Researcher: The target is a thioesterase from Alphaproteobacteria. Its site is largely helical, bordered by loops and a short stretch of strand.

Target sequence: MKNDPRRRELANYHWSAAMETRFADMDVNGHLNNVAIARFFEETRIRFNWALFAGALEGRPRFLVGHVAVDYLAEGRYPAPVTMAYALAEIGRSSFRSAKAMFQDGRCIALCDTVLVHRGESGAAPLPEALRERLEPLLLKG

Starting antibody Fv: VH: QVQLVQSGAEVKKPGASVKVSCKASGYTFTDHFINWVRQAPGQGLEWMGEIDPEDGSAYYDEKFQGRVTMTRDTSISTAYMELSRLRSDDTAVYYCARFSPSKRYKKDYWGQGTTVTVSS VL: DIQMTQSPSFLSASVGDRVTITCRASQSVSSLLAWYQQKPEKAPKRLIYKASFLSSGVPSRFSGSGSGTEFTLTISSLQPEDFATYYCQQNLLLPWTFGQGTKLEIK

Predicted starting complex, target first:
Amino acid sequence: MKNDPRRRELANYHWSAAMETRFADMDVNGHLNNVAIARFFEETRIRFNWALFAGALEGRPRFLVGHVAVDYLAEGRYPAPVTMAYALAEIGRSSFRSAKAMFQDGRCIALCDTVLVHRGESGAAPLPEALRERLEPLLLKG
Amino acid sequence: QVQLVQSGAEVKKPGASVKVSCKASGYTFTDHFINWVRQAPGQGLEWMGEIDPEDGSAYYDEKFQGRVTMTRDTSISTAYMELSRLRSDDTAVYYCARFSPSKRYKKDYWGQGTTVTVSS
Amino acid sequence: DIQMTQSPSFLSASVGDRVTITCRASQSVSSLLAWYQQKPEKAPKRLIYKASFLSSGVPSRFSGSGSGTEFTLTISSLQPEDFATYYCQQNLLLPWTFGQGTKLEIK
Repeated sequence: MKNDPRRRELANYHWSAAMETRFADMDVNGHLNNVAIARFFEETRIRFNWALFAGALEGRPRFLVGHVAVDYLAEGRYPAPVTMAYALAEIGRSSFRSAKAMFQDGRCIALCDTVLVHRGESGAAPLPEALRERLEPLLLKG
Repeated sequence: QVQLVQSGAEVKKPGASVKVSCKASGYTFTDHFINWVRQAPGQGLEWMGEIDPEDGSAYYDEKFQGRVTMTRDTSISTAYMELSRLRSDDTAVYYCARFSPSKRYKKDYWGQGTTVTVSS
Repeated sequence: DIQMTQSPSFLSASVGDRVTITCRASQSVSSLLAWYQQKPEKAPKRLIYKASFLSSGVPSRFSGSGSGTEFTLTISSLQPEDFATYYCQQNLLLPWTFGQGTKLEIK
């Protein structure tokens, strides 16, 4: 994550959204707390899934979060908004790993990888072909 | 056999709201998303948003966020699009449509269109 | 949002001509692109899905090609009923943005 310079460039991501920060997101030191940052990454995943999955996939495939890693690179602040960015880091047989980043005032302040595992009726199942086709163009640029 | 039948033409004043209906038949209503697309006179197609009829969740184009609400009534297989705070540049034909990029859905279906005229 | 740009905006051709319309995406959409035909006073009708597949009931004189950011719609032998406006639409990420359209007129 943090050792890949491509991760810190907004232009390498395929989707982004601005999100407002709130007073309640700050810690006692006046900076965005790590739990708030994690919640921004969760919101990013949900919004991206709506943009990607909605109307495009047959059925409503189910996923579980298998792994989450967050790198905290710099301090963020309220009330400035953040820009959240999303791309794919890796596409596996039954799972994919997202490459997410948080920017504030043009600076990359955090990175997040999330592994989502596709769930069939009896456990992990191969990614639907329609989904795999849609994920491939979303691999991180560079 | 699949049909989408829309409500009739509307004339509105600026500042009002309009609610267009789209009644679906010939398929299981909750199995397919409904898209809303509009077209101003002499202009191109503009995607407005879509709704999942199963749970009522909707995704709106940023341009309409805050003014558009998409809903459905599964008991009568009907989708609705409501646009508020109308302006003269909202004058358009509004379509509901069922289309999907999936290979499984090789045919699209469109309503007949609903003309909404916004004039002072 | 993914922007879709068509060219030309207007095209005039004779019956029997081969015509080509192009569509460019602001980022790769892989093959997830559709082509629509719209005749005056009618709802659009999809011709092509996934860049190159014909929708049901579409004549074989229509074909689509391309992937990534560049796409073409081709009409191999133009017919009088092909007078219409043509739109591309990307199907990778919401919003499903349309191109601005190409109006085809028959000489």

Modeller: Every structure and binding outcome here comes from computation, not experiment. H: and L: mark the binder's heavy and light chains, each numbered sequentially; target residues have no prefix.

Researcher: What happens with isoleucine in place of L:Val29, in CDR-L1?

Modeller: The mutant scores level with the starting design. Neither side chain keeps contact with the target.

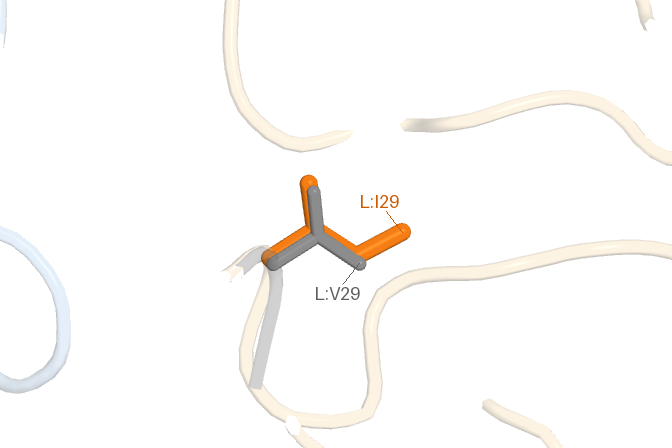
Isoleucine (orange) in place of L:Val29 (gray), with no target residue (blue) near enough to draw. Throughout, dashed lines are the polar contacts of just the one model drawn; the description keeps to bonds found in a majority of the models.

Researcher: And glutamine in place of H:Tyr59 in CDR-H2, with leucine in place of H:Arg104 in CDR-H3?

Modeller: That scores below the start. Glutamine retains the tyrosine's contact with Trp50 but loses Ala51, and uncharged leucine gives up the arginine's salt bridge to Glu58. Either loss could be responsible.

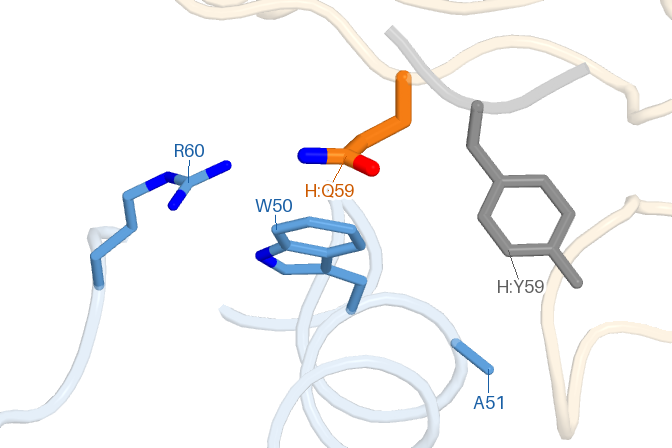
Glutamine in place of H:Tyr59, with Trp50, Ala51 and Arg60.

Researcher: What about asparagine in place of H:Tyr105 in CDR-H3, and tyrosine in place of L:Leu92 in CDR-L3?

Modeller: The pair scores far below the start. H:Tyr105 only grazes Glu58, whereas L:Leu92 rests against Arg134 and Pro137 and hydrogen-bonds to Arg134 through its backbone. A bulky ring might disturb that fit, but the mutant cannot be placed reliably, so the cause is uncertain.

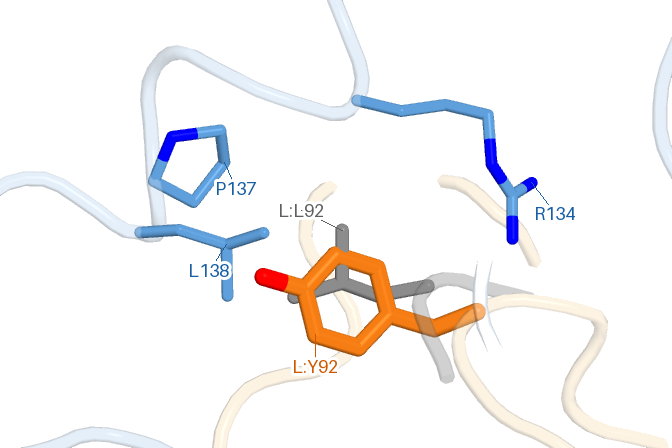
Tyrosine in place of L:Leu92, with Arg134, Pro137 and Leu138.

Researcher: Threonine in place of H:Ser100, in CDR-H3?

Modeller: It scores about the same as the start. Faint contact with Gly55 remains, while this position and H:Pro101 both lose contact with Ala56, at no evident cost.

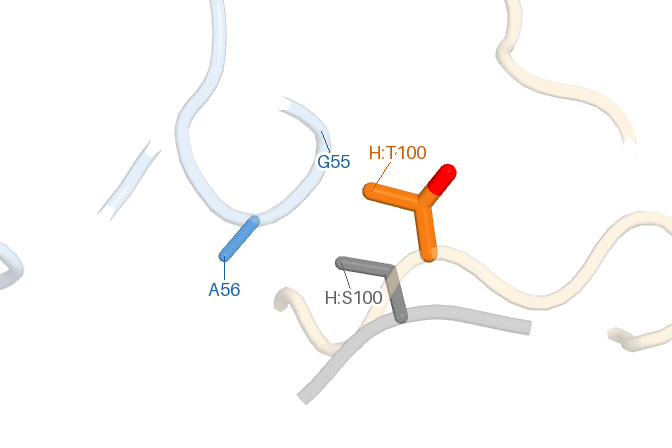
Threonine in place of H:Ser100, with Gly55 and Ala56.

Researcher: Lysine in place of L:Ser31, in CDR-L1?

Modeller: This scores above the start and becomes the best design so far. Neither residue contacts the target steadily, so no direct interaction explains it. Elsewhere, Trp50 gains packing from H:Phe33 and L:Leu94 and a hydrogen bond from H:Glu50, suggesting an indirect benefit.

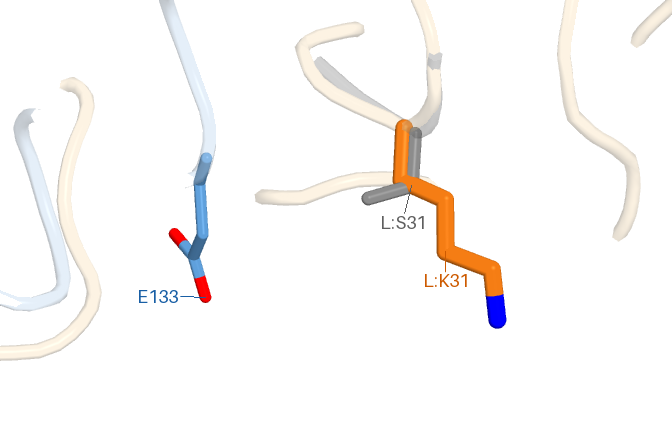
Lysine in place of L:Ser31, with Glu133.

Researcher: Keeping that lysine, how does tyrosine in place of H:Phe33, in CDR-H1, fare?

Modeller: It scores below the best design so far. The ring still covers Ala54 and Gly55 but leaves Trp50. H:Glu50 loses its bond to Trp50, and H:Tyr59 loses Ala51. The added hydroxyl may unsettle this cluster.

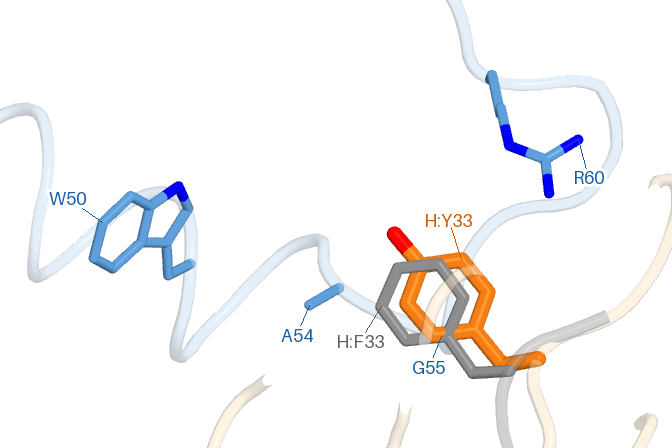
Tyrosine in place of H:Phe33, with Trp50, Ala54, Gly55 and Arg60.

Researcher: Valine in place of H:Pro101 in CDR-H3, plus tyrosine in place of L:Trp96 in CDR-L3?

Modeller: The mutant scores on a par with the best design so far. Valine meets Ala56 more loosely than proline, and either aromatic merely brushes Ala56 and Arg134. New contacts, H:Ser102 with Glu58 and L:Leu92 with Leu52, may compensate.

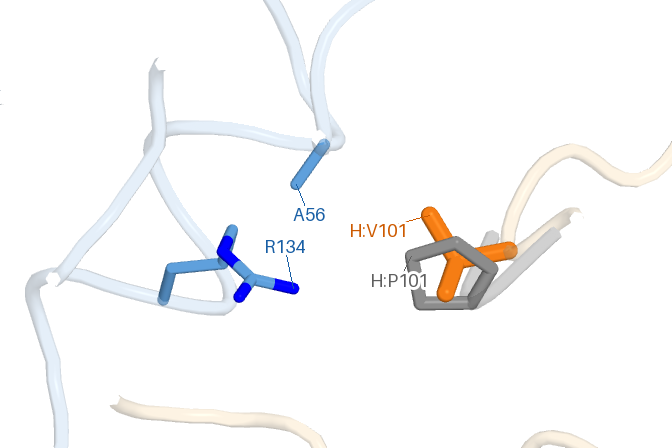
Valine in place of H:Pro101, with Ala56 and Arg134.

Researcher: Alanine in place of H:Pro101, and lysine in place of H:Arg104?

Modeller: Together they score level with the best design so far. Alanine loses Ala56, and lysine, though still positive, loses the Glu58 salt bridge. Both contacts appear dispensable.

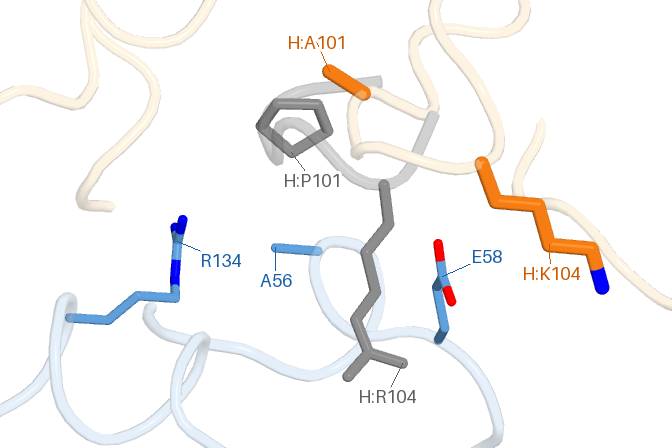
Alanine in place of H:Pro101 and lysine in place of H:Arg104, with Ala56, Glu58 and Arg134.

Researcher: What does serine in place of H:Phe33 do?

Modeller: It scores far below the best design so far. Phenylalanine spans Trp50, Ala54 and Gly55; small, polar serine hardly reaches Gly55. H:Glu50 trades its Trp50 bond for packing against Ala54, and Arg60 loses a bond from H:Thr30 and packing from H:Glu54. The ring probably supports this whole patch.

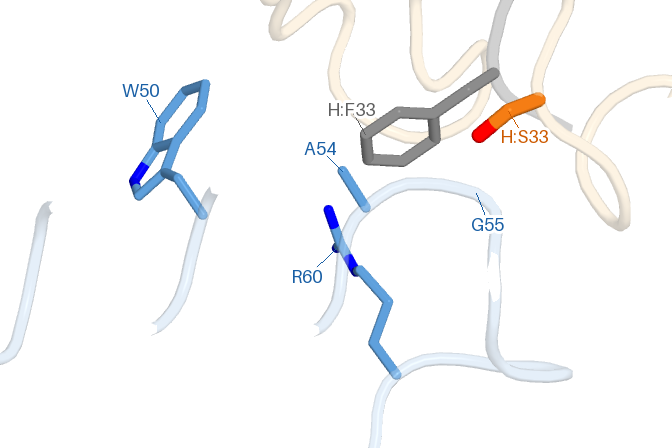
Serine in place of H:Phe33, with Trp50, Ala54, Gly55 and Arg60.

Researcher: Phenylalanine in place of L:Leu32 in CDR-L1, with threonine in place of L:Asn91 in CDR-L3?

Modeller: This mutant scores above the best design so far, and both substitutions carry forward. Leucine lies against Arg134 alone, while the broader ring covers Glu133 too. Threonine preserves the backbone hydrogen bond to Arg134. Wider packing is a plausible reason, but neither substitution is tested alone.

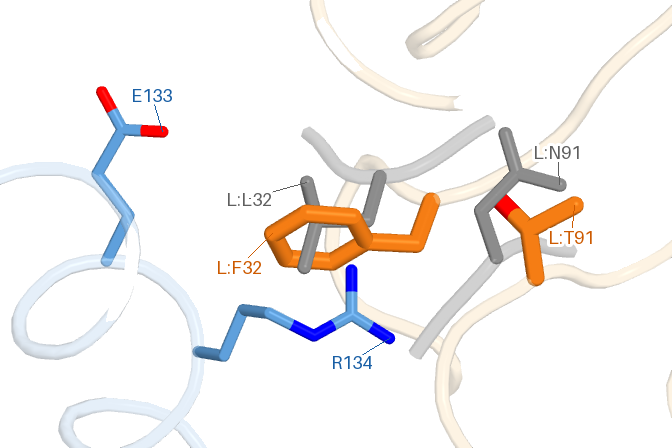
Phenylalanine in place of L:Leu32 and threonine in place of L:Asn91, with Glu133 and Arg134.

Researcher: From there, tyrosine in place of H:Phe33, with glycine in place of H:Ser57 in CDR-H2?

Modeller: It scores level with the best design so far. Both positions lose Trp50, perhaps offset at Gly55, which gains packing from L:Trp96 and a hydrogen bond to its backbone from H:Ser100.

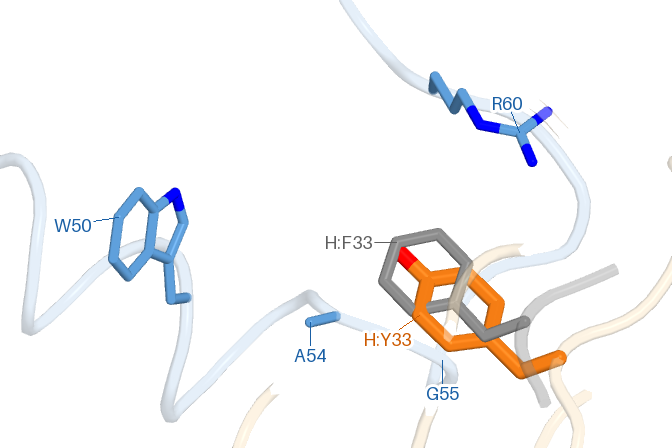
Tyrosine in place of H:Phe33, with Trp50, Ala54 and Gly55.

Researcher: Aspartate in place of L:Leu93, in CDR-L3?

Modeller: That scores far below the best design so far. Leucine sits against nonpolar Ala51 and Leu52, where burying a charge would probably be costly. The mutant has no dependable modelled position, so its contacts are unknown.

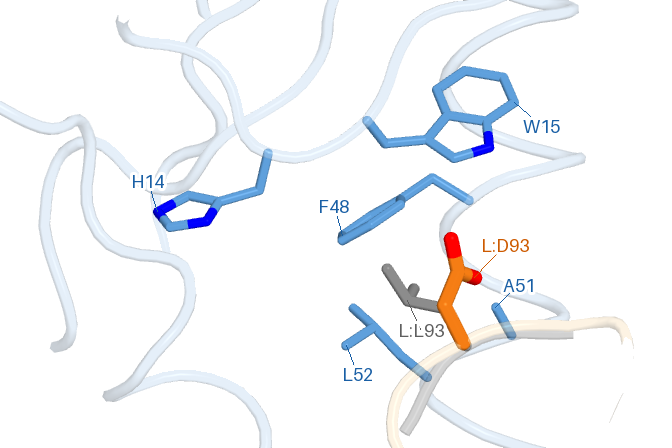
Aspartate in place of L:Leu93, with Phe48, Ala51 and Leu52.

Researcher: Tyrosine in place of H:Phe33, together with isoleucine in place of L:Val29?

Modeller: The combination scores about even with the best design so far. Isoleucine makes no lasting contact, and both the ring and H:Ser57 leave Trp50. Meanwhile, CDR-H3 gains contact with Leu57 and hydrogen bonds to the backbones of Gly55 and Glu58.

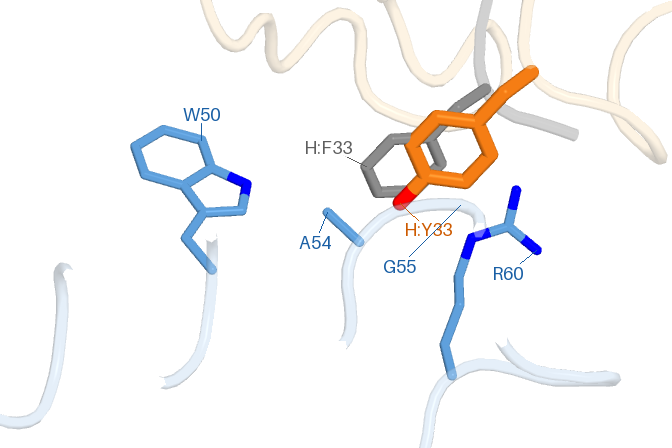
Tyrosine in place of H:Phe33, with Trp50, Ala54 and Gly55.

Researcher: And tyrosine in place of H:Phe33, with threonine in place of H:Ala58 in CDR-H2?

Modeller: Again the mutant scores level. Threonine, like alanine, only skims Trp50. Tyrosine loses Trp50 and H:Thr30 loses Arg60, while other heavy-chain residues gain contacts with Ala54, Gly55 and Glu58.

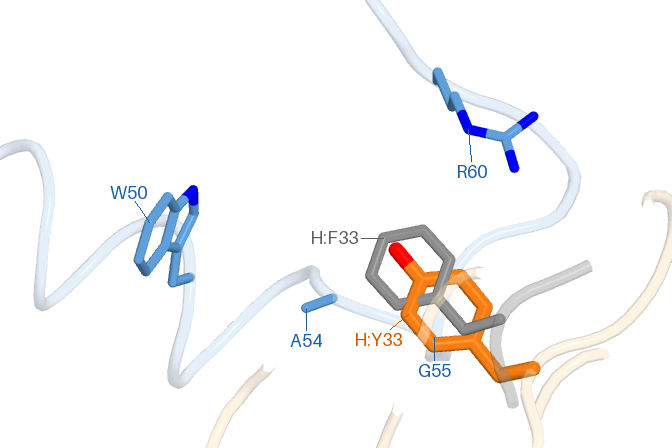
Tyrosine in place of H:Phe33, with Trp50, Ala54, Gly55 and Arg60.

Researcher: Glycine in place of H:Ser57, and isoleucine in place of H:Ser100?

Modeller: They score much like the best design so far. Glycine gives up Trp50, whereas the larger, nonpolar isoleucine reaches Gly55 and Ala56, which serine does not hold. The effects may cancel.

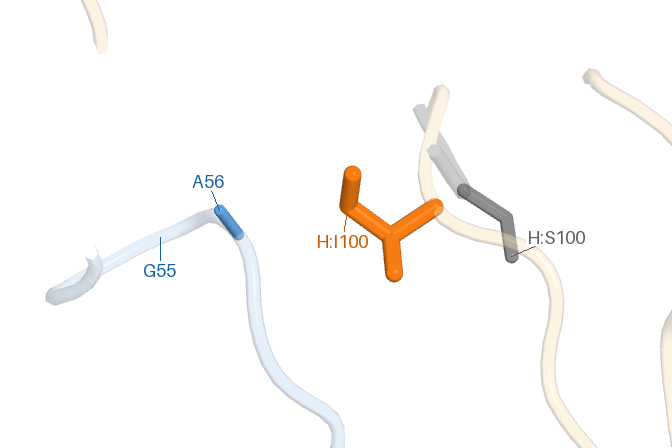
Isoleucine in place of H:Ser100, with Gly55 and Ala56.

Researcher: Tyrosine in place of H:Phe33, with glutamine in place of H:Asp108 in CDR-H3?

Modeller: This also scores level. Neither aspartate nor glutamine engages the target steadily. The ring again loses Trp50, while H:Glu50 picks up Ala54 and L:Trp96 picks up Gly55.

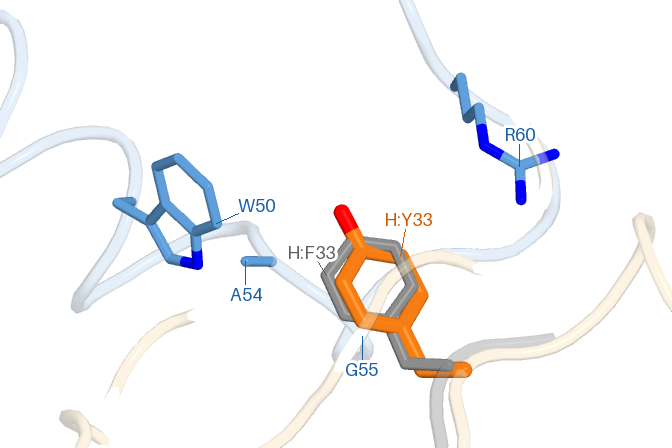
Tyrosine in place of H:Phe33, with Trp50, Ala54 and Gly55.

Researcher: On this background, what about valine in place of H:Pro101 and tyrosine in place of L:Trp96?

Modeller: The pair scores on a par with the best design so far. Valine maintains proline's packing against Ala56, but tyrosine touches it more lightly than tryptophan. L:Lys31 gains a salt bridge to Glu133, with no net benefit evident.

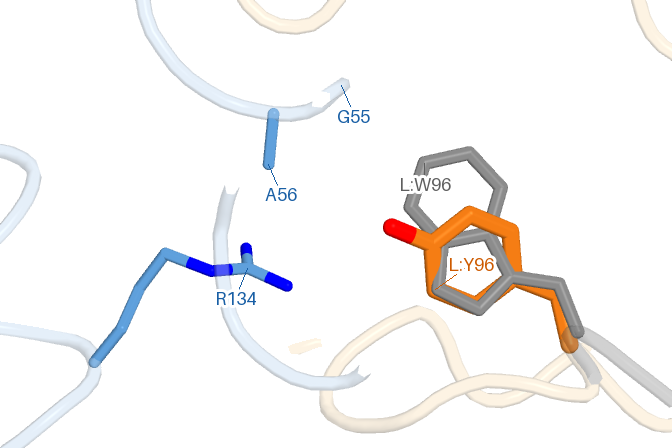
Tyrosine in place of L:Trp96, with Gly55, Ala56 and Arg134.

Researcher: Which design is best overall?

Modeller: The one carrying L:Lys31, L:Phe32 and L:Thr91. It scores far above the start, and its interface is predicted with confidence.

Its sequence: VH: QVQLVQSGAEVKKPGASVKVSCKASGYTFTDHFINWVRQAPGQGLEWMGEIDPEDGSAYYDEKFQGRVTMTRDTSISTAYMELSRLRSDDTAVYYCARFSPSKRYKKDYWGQGTTVTVSS VL: DIQMTQSPSFLSASVGDRVTITCRASQSVSKFLAWYQQKPEKAPKRLIYKASFLSSGVPSRFSGSGSGTEFTLTISSLQPEDFATYYCQQTLLLPWTFGQGTKLEIK

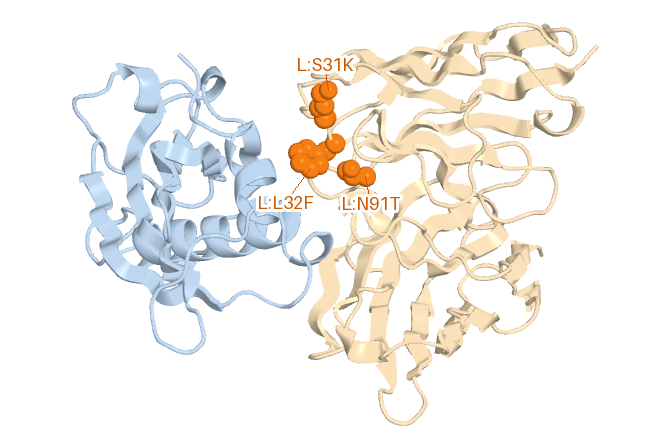
The final complex, with the target pale blue, the binder pale orange and the substituted side chains as orange spheres.

Researcher: So what does this target want from a binder?

Modeller: The predictions favor nonpolar cover from Trp50 to Gly55, supplied by H:Phe33, H:Tyr59, L:Leu93 and L:Leu94. An aromatic ring seems especially important at H:Phe33. Tyrosine there scores below phenylalanine as a single substitution, though level in combinations on the later background.

At Glu133 and Arg134, they favor L:Phe32 together with L:Thr91, while L:Lys31 helps for unclear reasons. Backbone hydrogen bonds from CDR-L3 hold Arg134 and Ala51. Salt bridges join H:Asp52 and H:Glu54 to Arg60, and L:Lys50 to Glu133, although no substitution tests them. H:Ser100 and H:Pro101 tolerate several replacements without gain.

For predicted affinity, avoid a small polar residue in place of H:Phe33 and a negative charge in place of L:Leu93. Be wary too of replacing H:Tyr59 or enlarging L:Leu92, though that evidence comes only from paired substitutions.